Mutating a minibinder against a DUF1579 domain-containing protein

Our target was a DUF1579 domain-containing protein from Polyangiales, or possibly one domain of it: MRRLTGAWSARIKHYERPNQPPRESSGEFLARMDIGGLFLCREVNFGMAGFQGRGITGYDASRGTYVGTWVDSTSPLIYRTEGHFDARGVYCEHSEVPSANGASNRLRLTTEVIAPNQMLLRIYEPDEVGNETLVIQIEHTRRRFID

Our starting binder had 75 residues and three helices: RRDEAEFAVYIALRKARAFESGRMRPFGFNLSPDGVRELEEAALEMEEAYRSGASEDELSRLFKKYQRVLAKFVQ

Co-folded model of the target and the binder:
């Protein structure tokens, strides 16, 4: 988890439709080991638009996985996450989000540190027929280290 | 910044559409069909304002309007 810490600037791509170029935006994210150094705490504040987001992730030794939550100001959803680092050091996590029809809508996320100051996040969602599609890609550039 | 506002607008509209289509449901809350439609309308108003070059202050006001609609679902 410490590899993910920092103050990050971000270039964000939003994939809305197949065969169309993504829309682009930017943002800033903060991540630190906090609360006695036991949890990765992530936050965003886009003050002009009033967007706020908060995430907390810790290690659950009984499960052998990282478990966490994410909330933001666009909905009352509480995302529950579970993840692990794969053999290449990529952080792989998922969240099961309930739907109105009883089916589970699964989000899958991968976070990869691709260089000392570069981190790549990808977010996948099922489409209407259940195939995973890339919906958001965030290229992070570290502006500074955070203890 | 205005491009940070685009991220907020995009996420809000995506969630409102997911709620309207039934692909997602807020944890612990049931949304009425009228309430979900009202939320999507507020998100679309933000998107249209963003595309039309609305100021940062106008986008902030519209995002607060969107959040007031959301607040109905937690009361």
């Amino acid at each position: 988890m410490r590899r993910l810490t920092g103050a990050w600037s971000a270039r964000i791509k939003h994939y809305e439709r197949p065969n169309q170029p993504p829309r682009e935006s930017s943002g800033e994210f903060l991540a630190r080991m906090d609360i006695g150094g036991l949890f990765l705490c992530r936050e965003v504040n886009f003050g002009m638009a009033g967007f706020q987001g908060r995430g907390i992730t810790g290690y659950d030794a009984s499960r052998g996985t990282y478990v966490g939550t994410w909330v933001d100001s666009t909905s009352p959803l509480i995302y529950r996450t579970e993840g692990h680092f794969d053999a290449r050091g990529v952080y792989c996590e998922h969240s099961e989000v309930p739907s109105a029809n009883g089916a589970s809508n699964r989000l899958r996320l991968t976070t990869e540190v691709i260089a000392p100051n570069q981190m790549l996040l990808r977010i996948y969602e099922p489409d209407e027929v259940g195939n995973e599609t890339l919906v958001i890609q965030i290229e992070h550039t570290r502006r500074r280290f955070i203890d | 910044r205005r491009d940070e506002a685009e991220f907020a607008v995009y996420i809000a509209l995506r969630k409102a559409r997911a709620f309207e289509s039934g692909r997602m449901r807020p944890f612990g809350f049931n949304l009425s069909p009228d309430g979900v439609r009202e939320l999507e309308e507020a998100a679309l108003e933000m998107e249209e304002a963003y595309r039309s070059g609305a100021s940062e202050d106008e986008l902030s006001r519209l995002f607060k309007k969107y959040q007031r609609v959301l607040a109905k679902f937690v009361q």

Let us begin with the site. The binder's first helix lay across target strands carrying I12, H14, F46 and F51. The loop after it ran beside target P98 to A100, and its third helix met target M48 to G50 and T74 to P76.

Every structure and every effect on binding here was computed, and none was measured. Each variant was made from the best design so far, which we will call the parent.

1. The first variant changed Y to N at position 10, K to Y at position 15 and G to S at position 22. Binder Y10 had rested on target H14 and I136, K15 had formed a salt bridge with target D72, and G22 had shared a backbone hydrogen bond with target A100. The predicted loss was large. No reliable pose emerged, though removing an aromatic contact and a salt bridge together may have loosened the first helix's grip.

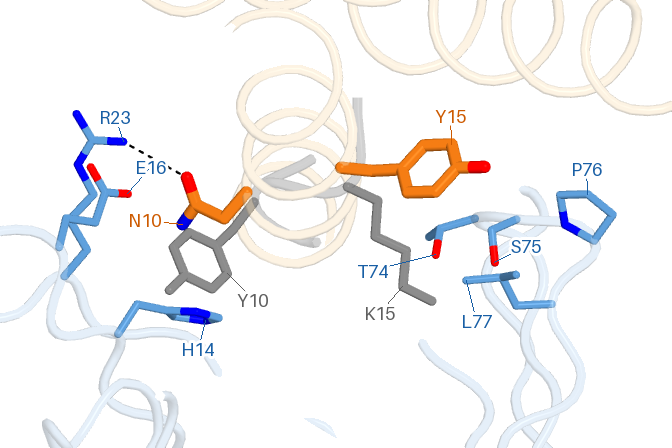
K to Y at position 15 and Y to N at position 10 near target H14 and T74, with old side chains gray, new ones orange and target residues blue. Each close-up shows one of several predicted models, with close polar atoms joined by dashes; only those that persist from model to model count as bonds in the text.

2. Next came Y to F at position 10, beside target H14 and I136, and R to P at position 25, whose backbone had bonded to target P98. This variant scored below the parent and could not be placed with confidence. Proline lacks an amide hydrogen and restricts the backbone, so it may have disturbed that loop pairing.

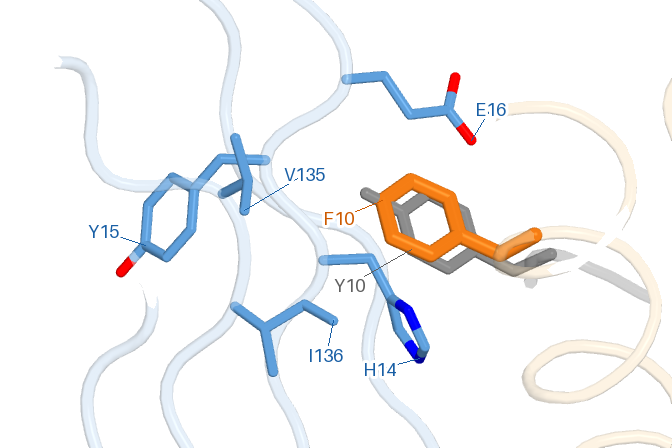
Y to F at position 10, near target H14 and I136.

3. In the third helix, E to W at position 56 was paired with L to H at position 70. The glutamate had touched target M48, and the leucine target T74 and S75. The pair was expected to hurt binding. Its pose was uncertain, and either the bulky tryptophan or the more polar histidine could have fitted poorly.

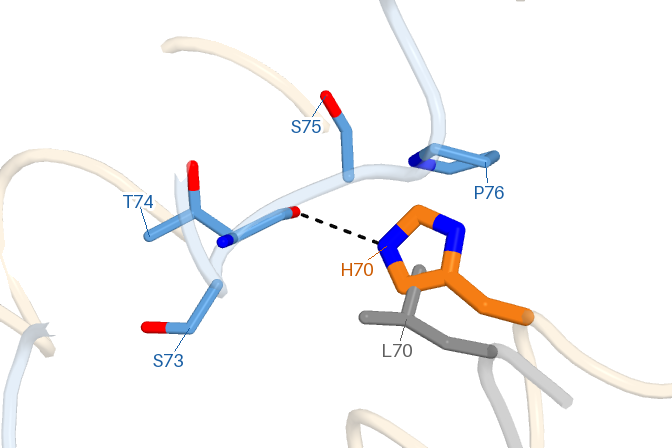
L to H at position 70, near target T74 and S75.

4. This variant combined A to V at position 5, A to Y at position 12 and E to L at position 47. Binder A5 had met target M48, A12 had grazed target T74, and E47, in the second helix, had paired with target R23. It was predicted to bind worse, with no dependable pose. Crowding at the former alanines and loss of the salt bridge were both plausible causes.

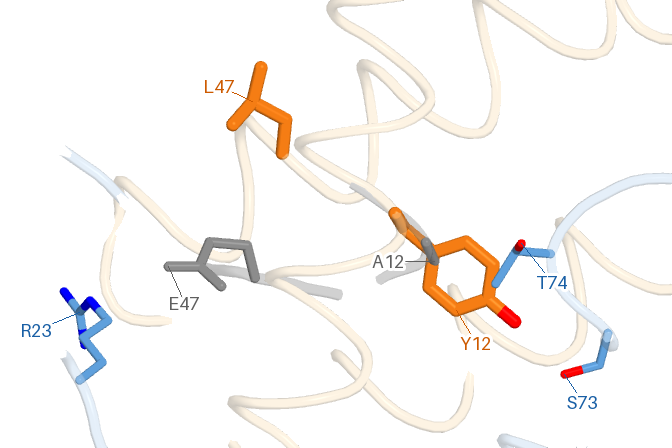
A to Y at position 12 and E to L at position 47, with target R23, S73 and T74.

5. Here the mutations were R to E at position 23, E to A at position 56 and F to Y at position 63. The binder's R23 had lightly brushed target residues including E125, E56 had touched target M48, and F63 had leaned on target A49, G50 and T74. The result was a predicted loss. Without a trustworthy pose, we could only suspect charge repulsion or a poorly accommodated hydroxyl.

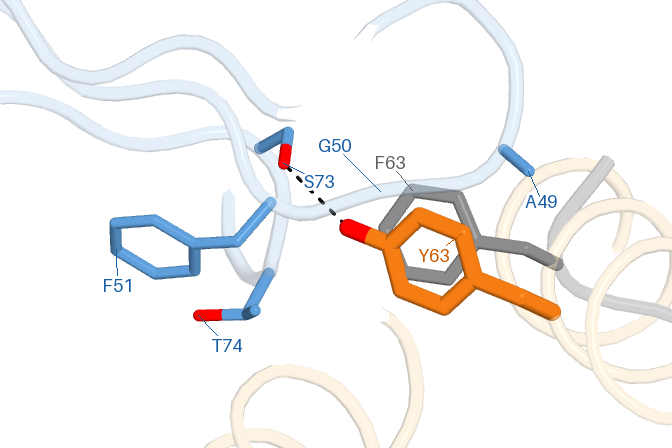
F to Y at position 63, near target A49, G50 and T74.

6. Then came E to W at position 4, G to F at position 22 and R to T at position 25. The glutamate had contacted target F46, while the loop residues had made backbone bonds to target A100 and P98. Predicted binding hardly changed. In a shifted pose, the tryptophan covered target F46, G47 and G50, but both loop bonds disappeared, so gains and losses may have cancelled.

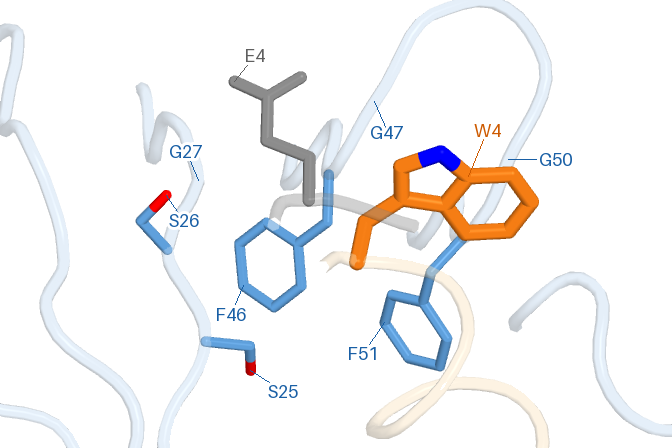
E to W at position 4, near target F46, G47 and G50.

7. This variant carried E to A at position 6, R to Q at position 14 and F to L at position 63. The charged residues had formed salt bridges with target R23 and E125, respectively, and the ring had met target A49, G50 and T74. It scored level with the parent. All three replacements made only glancing contact, but the pose moved, and new contacts such as binder M24 with target L77 perhaps compensated.

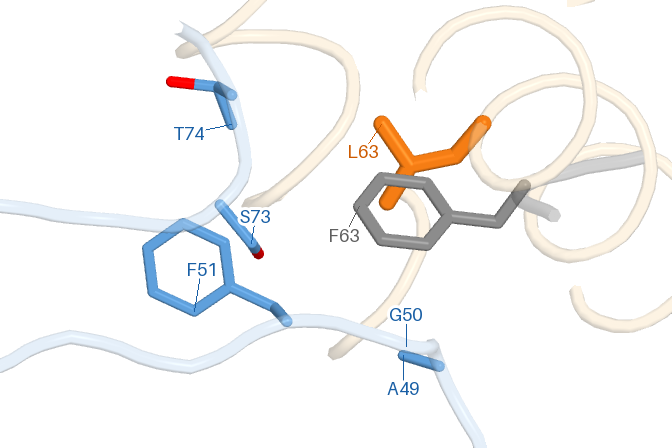
F to L at position 63, near target A49 and G50.

8. The next set was K to L at position 15, G to F at position 22 and F to W at position 63. The lysine had engaged target D72, T74 and Y79, the glycine target A100, and the phenylalanine target A49, G50 and T74. Together they were predicted to impair binding severely, and the pose was unresolved. Since variant 6 had tolerated binder F22, suspicion fell on the lost lysine or the larger ring.

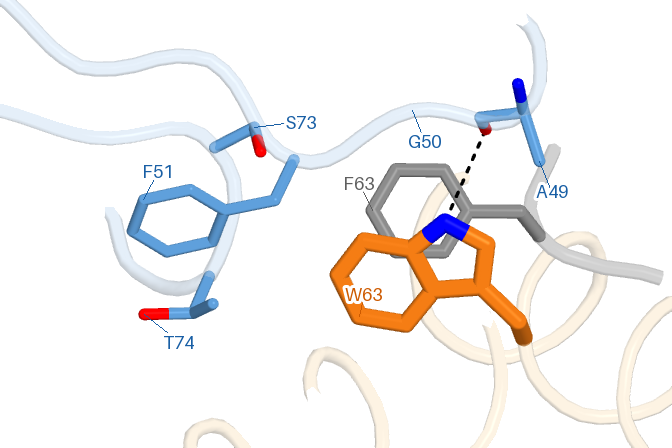
F to W at position 63, near target G50 and T74.

9. F to P at position 27, in the loop, came with Q to R at position 67, in the third helix. The phenylalanine had only skimmed target L77, and the glutamine target G50 and S73. The predicted gain was large, and this became the parent. Proline settled against target P98, and arginine donated a hydrogen bond to the backbone of target G50. A stiffer loop, a longer-reaching donor, or both could have been responsible.

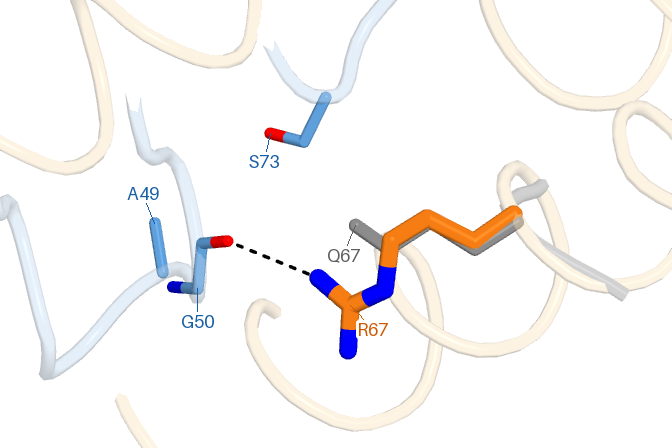
Q to R at position 67, near target A49, G50 and S73.

10. On that parent came R to P at position 2, D to G at position 3 and I to L at position 11. Binder R2 had lacked a stable partner, D3 had hydrogen-bonded to target S26, and I11 had touched target H14, F51 and T74. The prediction was essentially unchanged, and the parent stayed. Proline took over bonding to target S26 and leucine kept contact with target F51, suggesting a roughly even exchange.

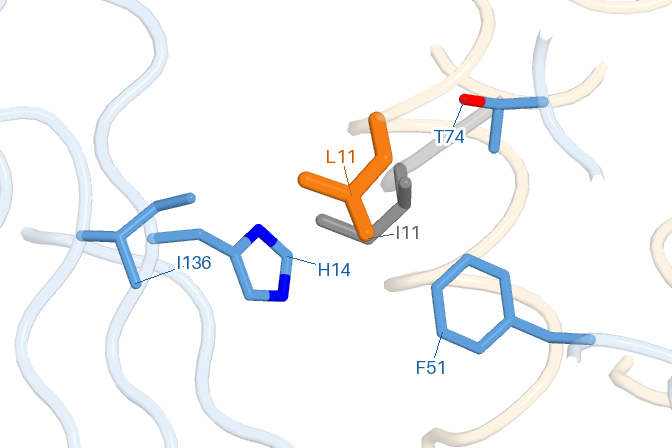
I to L at position 11, near target H14, F51 and T74.

11. Along the first helix, we had Y to F at position 10, K to I at position 15 and A to K at position 18. The tyrosine had met target H14 and R23, the lysine had bonded to target D72, T74 and Y79, and the alanine had made no lasting contact. The variant was predicted to bind better and became the parent. Binder F10 added contact with target S25, I15 lay against target T74, and K18 formed a salt bridge with target E125. That bridge and the nonpolar packing may have outweighed the lost polar bonds. Notice that the same phenylalanine had appeared in variant 2, so a losing combination need not condemn each member.

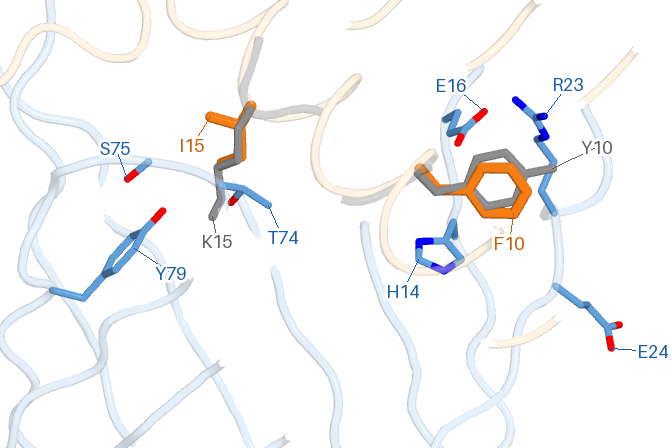
Y to F at position 10 and K to I at position 15, near target H14, R23, T74 and Y79.

12. R to P at position 2 was then combined with G to R at position 53, in a loop. Neither old residue had held a steady contact with the target. This variant scored far below the parent. Proline touched target S26, while the new arginine pressed against target R23. As variant 10 had tolerated the proline, the likelier cause was repulsion between the arginines or loss of glycine's flexibility.

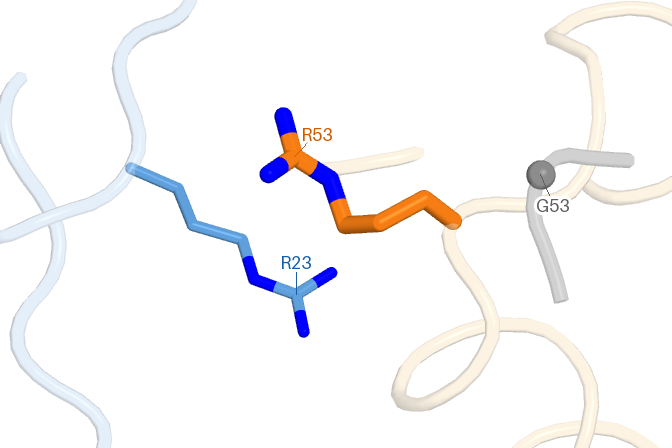
G to R at position 53 near target R23, with the old binder laid onto the new pose.

13. This variant changed R to A at position 1, E to A at position 6 and F to M at position 19. The arginine had had no regular partner, the glutamate had grazed target E24 and S25, and the phenylalanine had brushed target S75 and P76. The set was expected to help, and all three mutations were carried forward. None made a firm contact, although binder D3 gained a backbone bond with target S26 and binder P26 reached target P76. Removing negative charge near target E24 may have contributed, but the contacts gave no clear explanation.

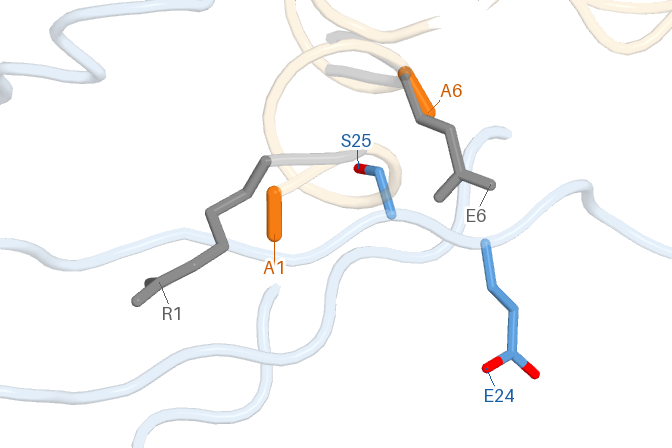
E to A at position 6 and R to A at position 1, with target E24 and S25.

14. Next were P to T at position 27 and Y to D at position 66. The proline had sat against target P98, and the tyrosine had both covered target T74 and bonded to its backbone. A large predicted loss followed. The pose shifted, threonine met target S99 and A100, and aspartate held no contact. Aspartate was probably too short to replace tyrosine, and the loop may also have lost useful rigidity.

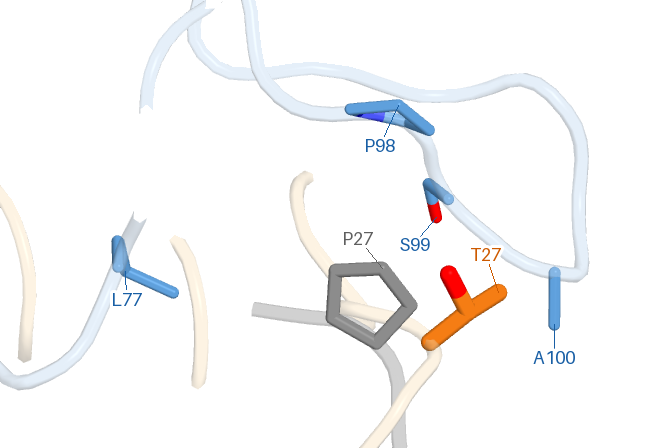
P to T at position 27, near target P98, S99 and A100.

15. A to K at position 12 accompanied R to V at position 14. The alanine had just reached target T74, while the arginine had paired with target E125 and bonded to the backbones of target Y15 and V135. The variant was predicted to bind much worse. Lysine lay against target T74, and valine kept none of arginine's contacts. Those lost bonds may have mattered, but variant 7 had tolerated glutamine there, so crowding at binder position 12 was also plausible.

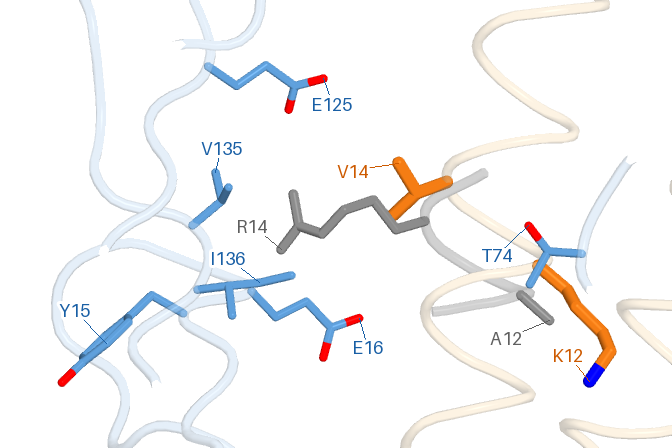
R to V at position 14 and A to K at position 12, with target Y15, T74, E125 and V135.

16. Here we had E to D at position 4, F to M at position 29 and S to R at position 60. The glutamate had touched target F46 near the like charge of target E28, the phenylalanine had met target P76, and the serine had bonded to the backbone of target M48. These mutations were predicted to impair binding. Aspartate bonded to target S26, methionine stayed on target P76, and arginine rested on target A49. Losing the serine's bond or the contact with target F46 may have cost more than was gained.

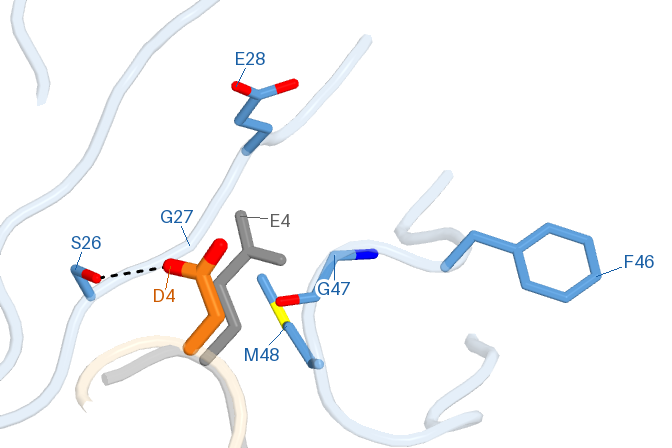
E to D at position 4, near target S26, E28, F46 and M48.

17. D to G at position 3 was joined by R to N at position 14. The aspartate had shared a backbone bond with target S26, and the arginine had held target Y15, E125 and V135. The variant scored about the same as the parent and was not kept. Glycine preserved the backbone bond, which needs no side chain. Asparagine made no steady contact, but binder E4 gained a backbone bond to target S26, perhaps compensating. The arginine thus seemed less essential than its contacts suggested.

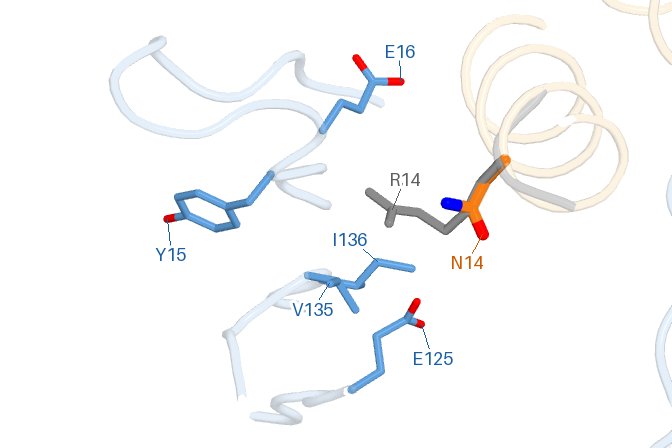
R to N at position 14, near target Y15, E125 and V135.

18. This variant combined G to L at position 22, F to Y at position 63 and R to H at position 67. The glycine had bonded to target A100, the phenylalanine had nestled among target G50, F51, S73 and T74, and the arginine had bonded to target G50. The predicted loss was large, and no credible pose remained. A hydroxyl might not have suited that snug spot, and histidine might have lacked arginine's reach.

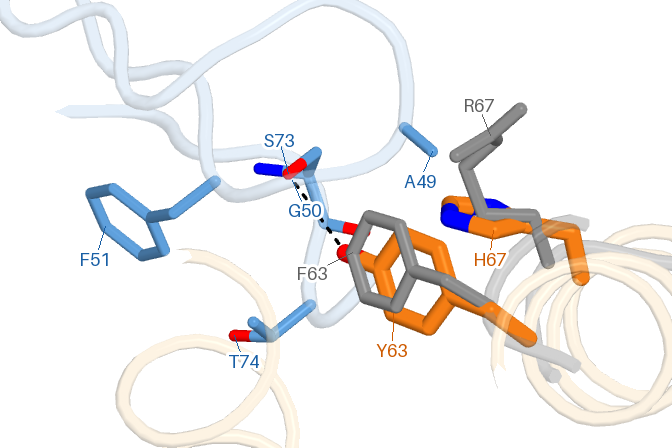
F to Y at position 63 and R to H at position 67, near target G50, F51, S73 and T74.

The best design overall was variant 13, which included the mutations of variants 9 and 11 and was predicted to bind far better than the start: ARDEAAFAVFIALRIARKMESGRMRPPGFNLSPDGVRELEEAALEMEEAYRSGASEDELSRLFKKYRRVLAKFVQ

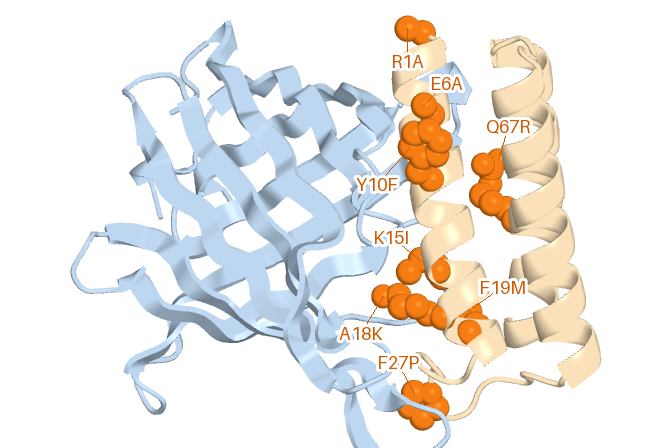
The whole final complex, with the target pale blue, the binder pale orange and side chains that differ from the start as orange spheres.

So what did this target want? On the binder's first helix, the predictions favored a nonpolar face of F7, F10, I11 and I15, spanning target H14, F46, F51 and T74. They also favored positive charge near target E125, supplied by binder K18 and the more replaceable R14. In the loop, the preferred design paired its backbone with target P98 and A100 and set binder P27 against target P98. Its third helix offered a phenyl ring at position 63, with S60, Y66 and R67 as hydrogen-bond donors to the target backbone.

The predictions argued against positive charge beside target R23, where binder E47 supplied a salt bridge, and against bulk at binder position 12, rings larger than phenylalanine at 63, or a short acid at 66. Because every variant carried several mutations, each of these preferences remained an inference from combinations.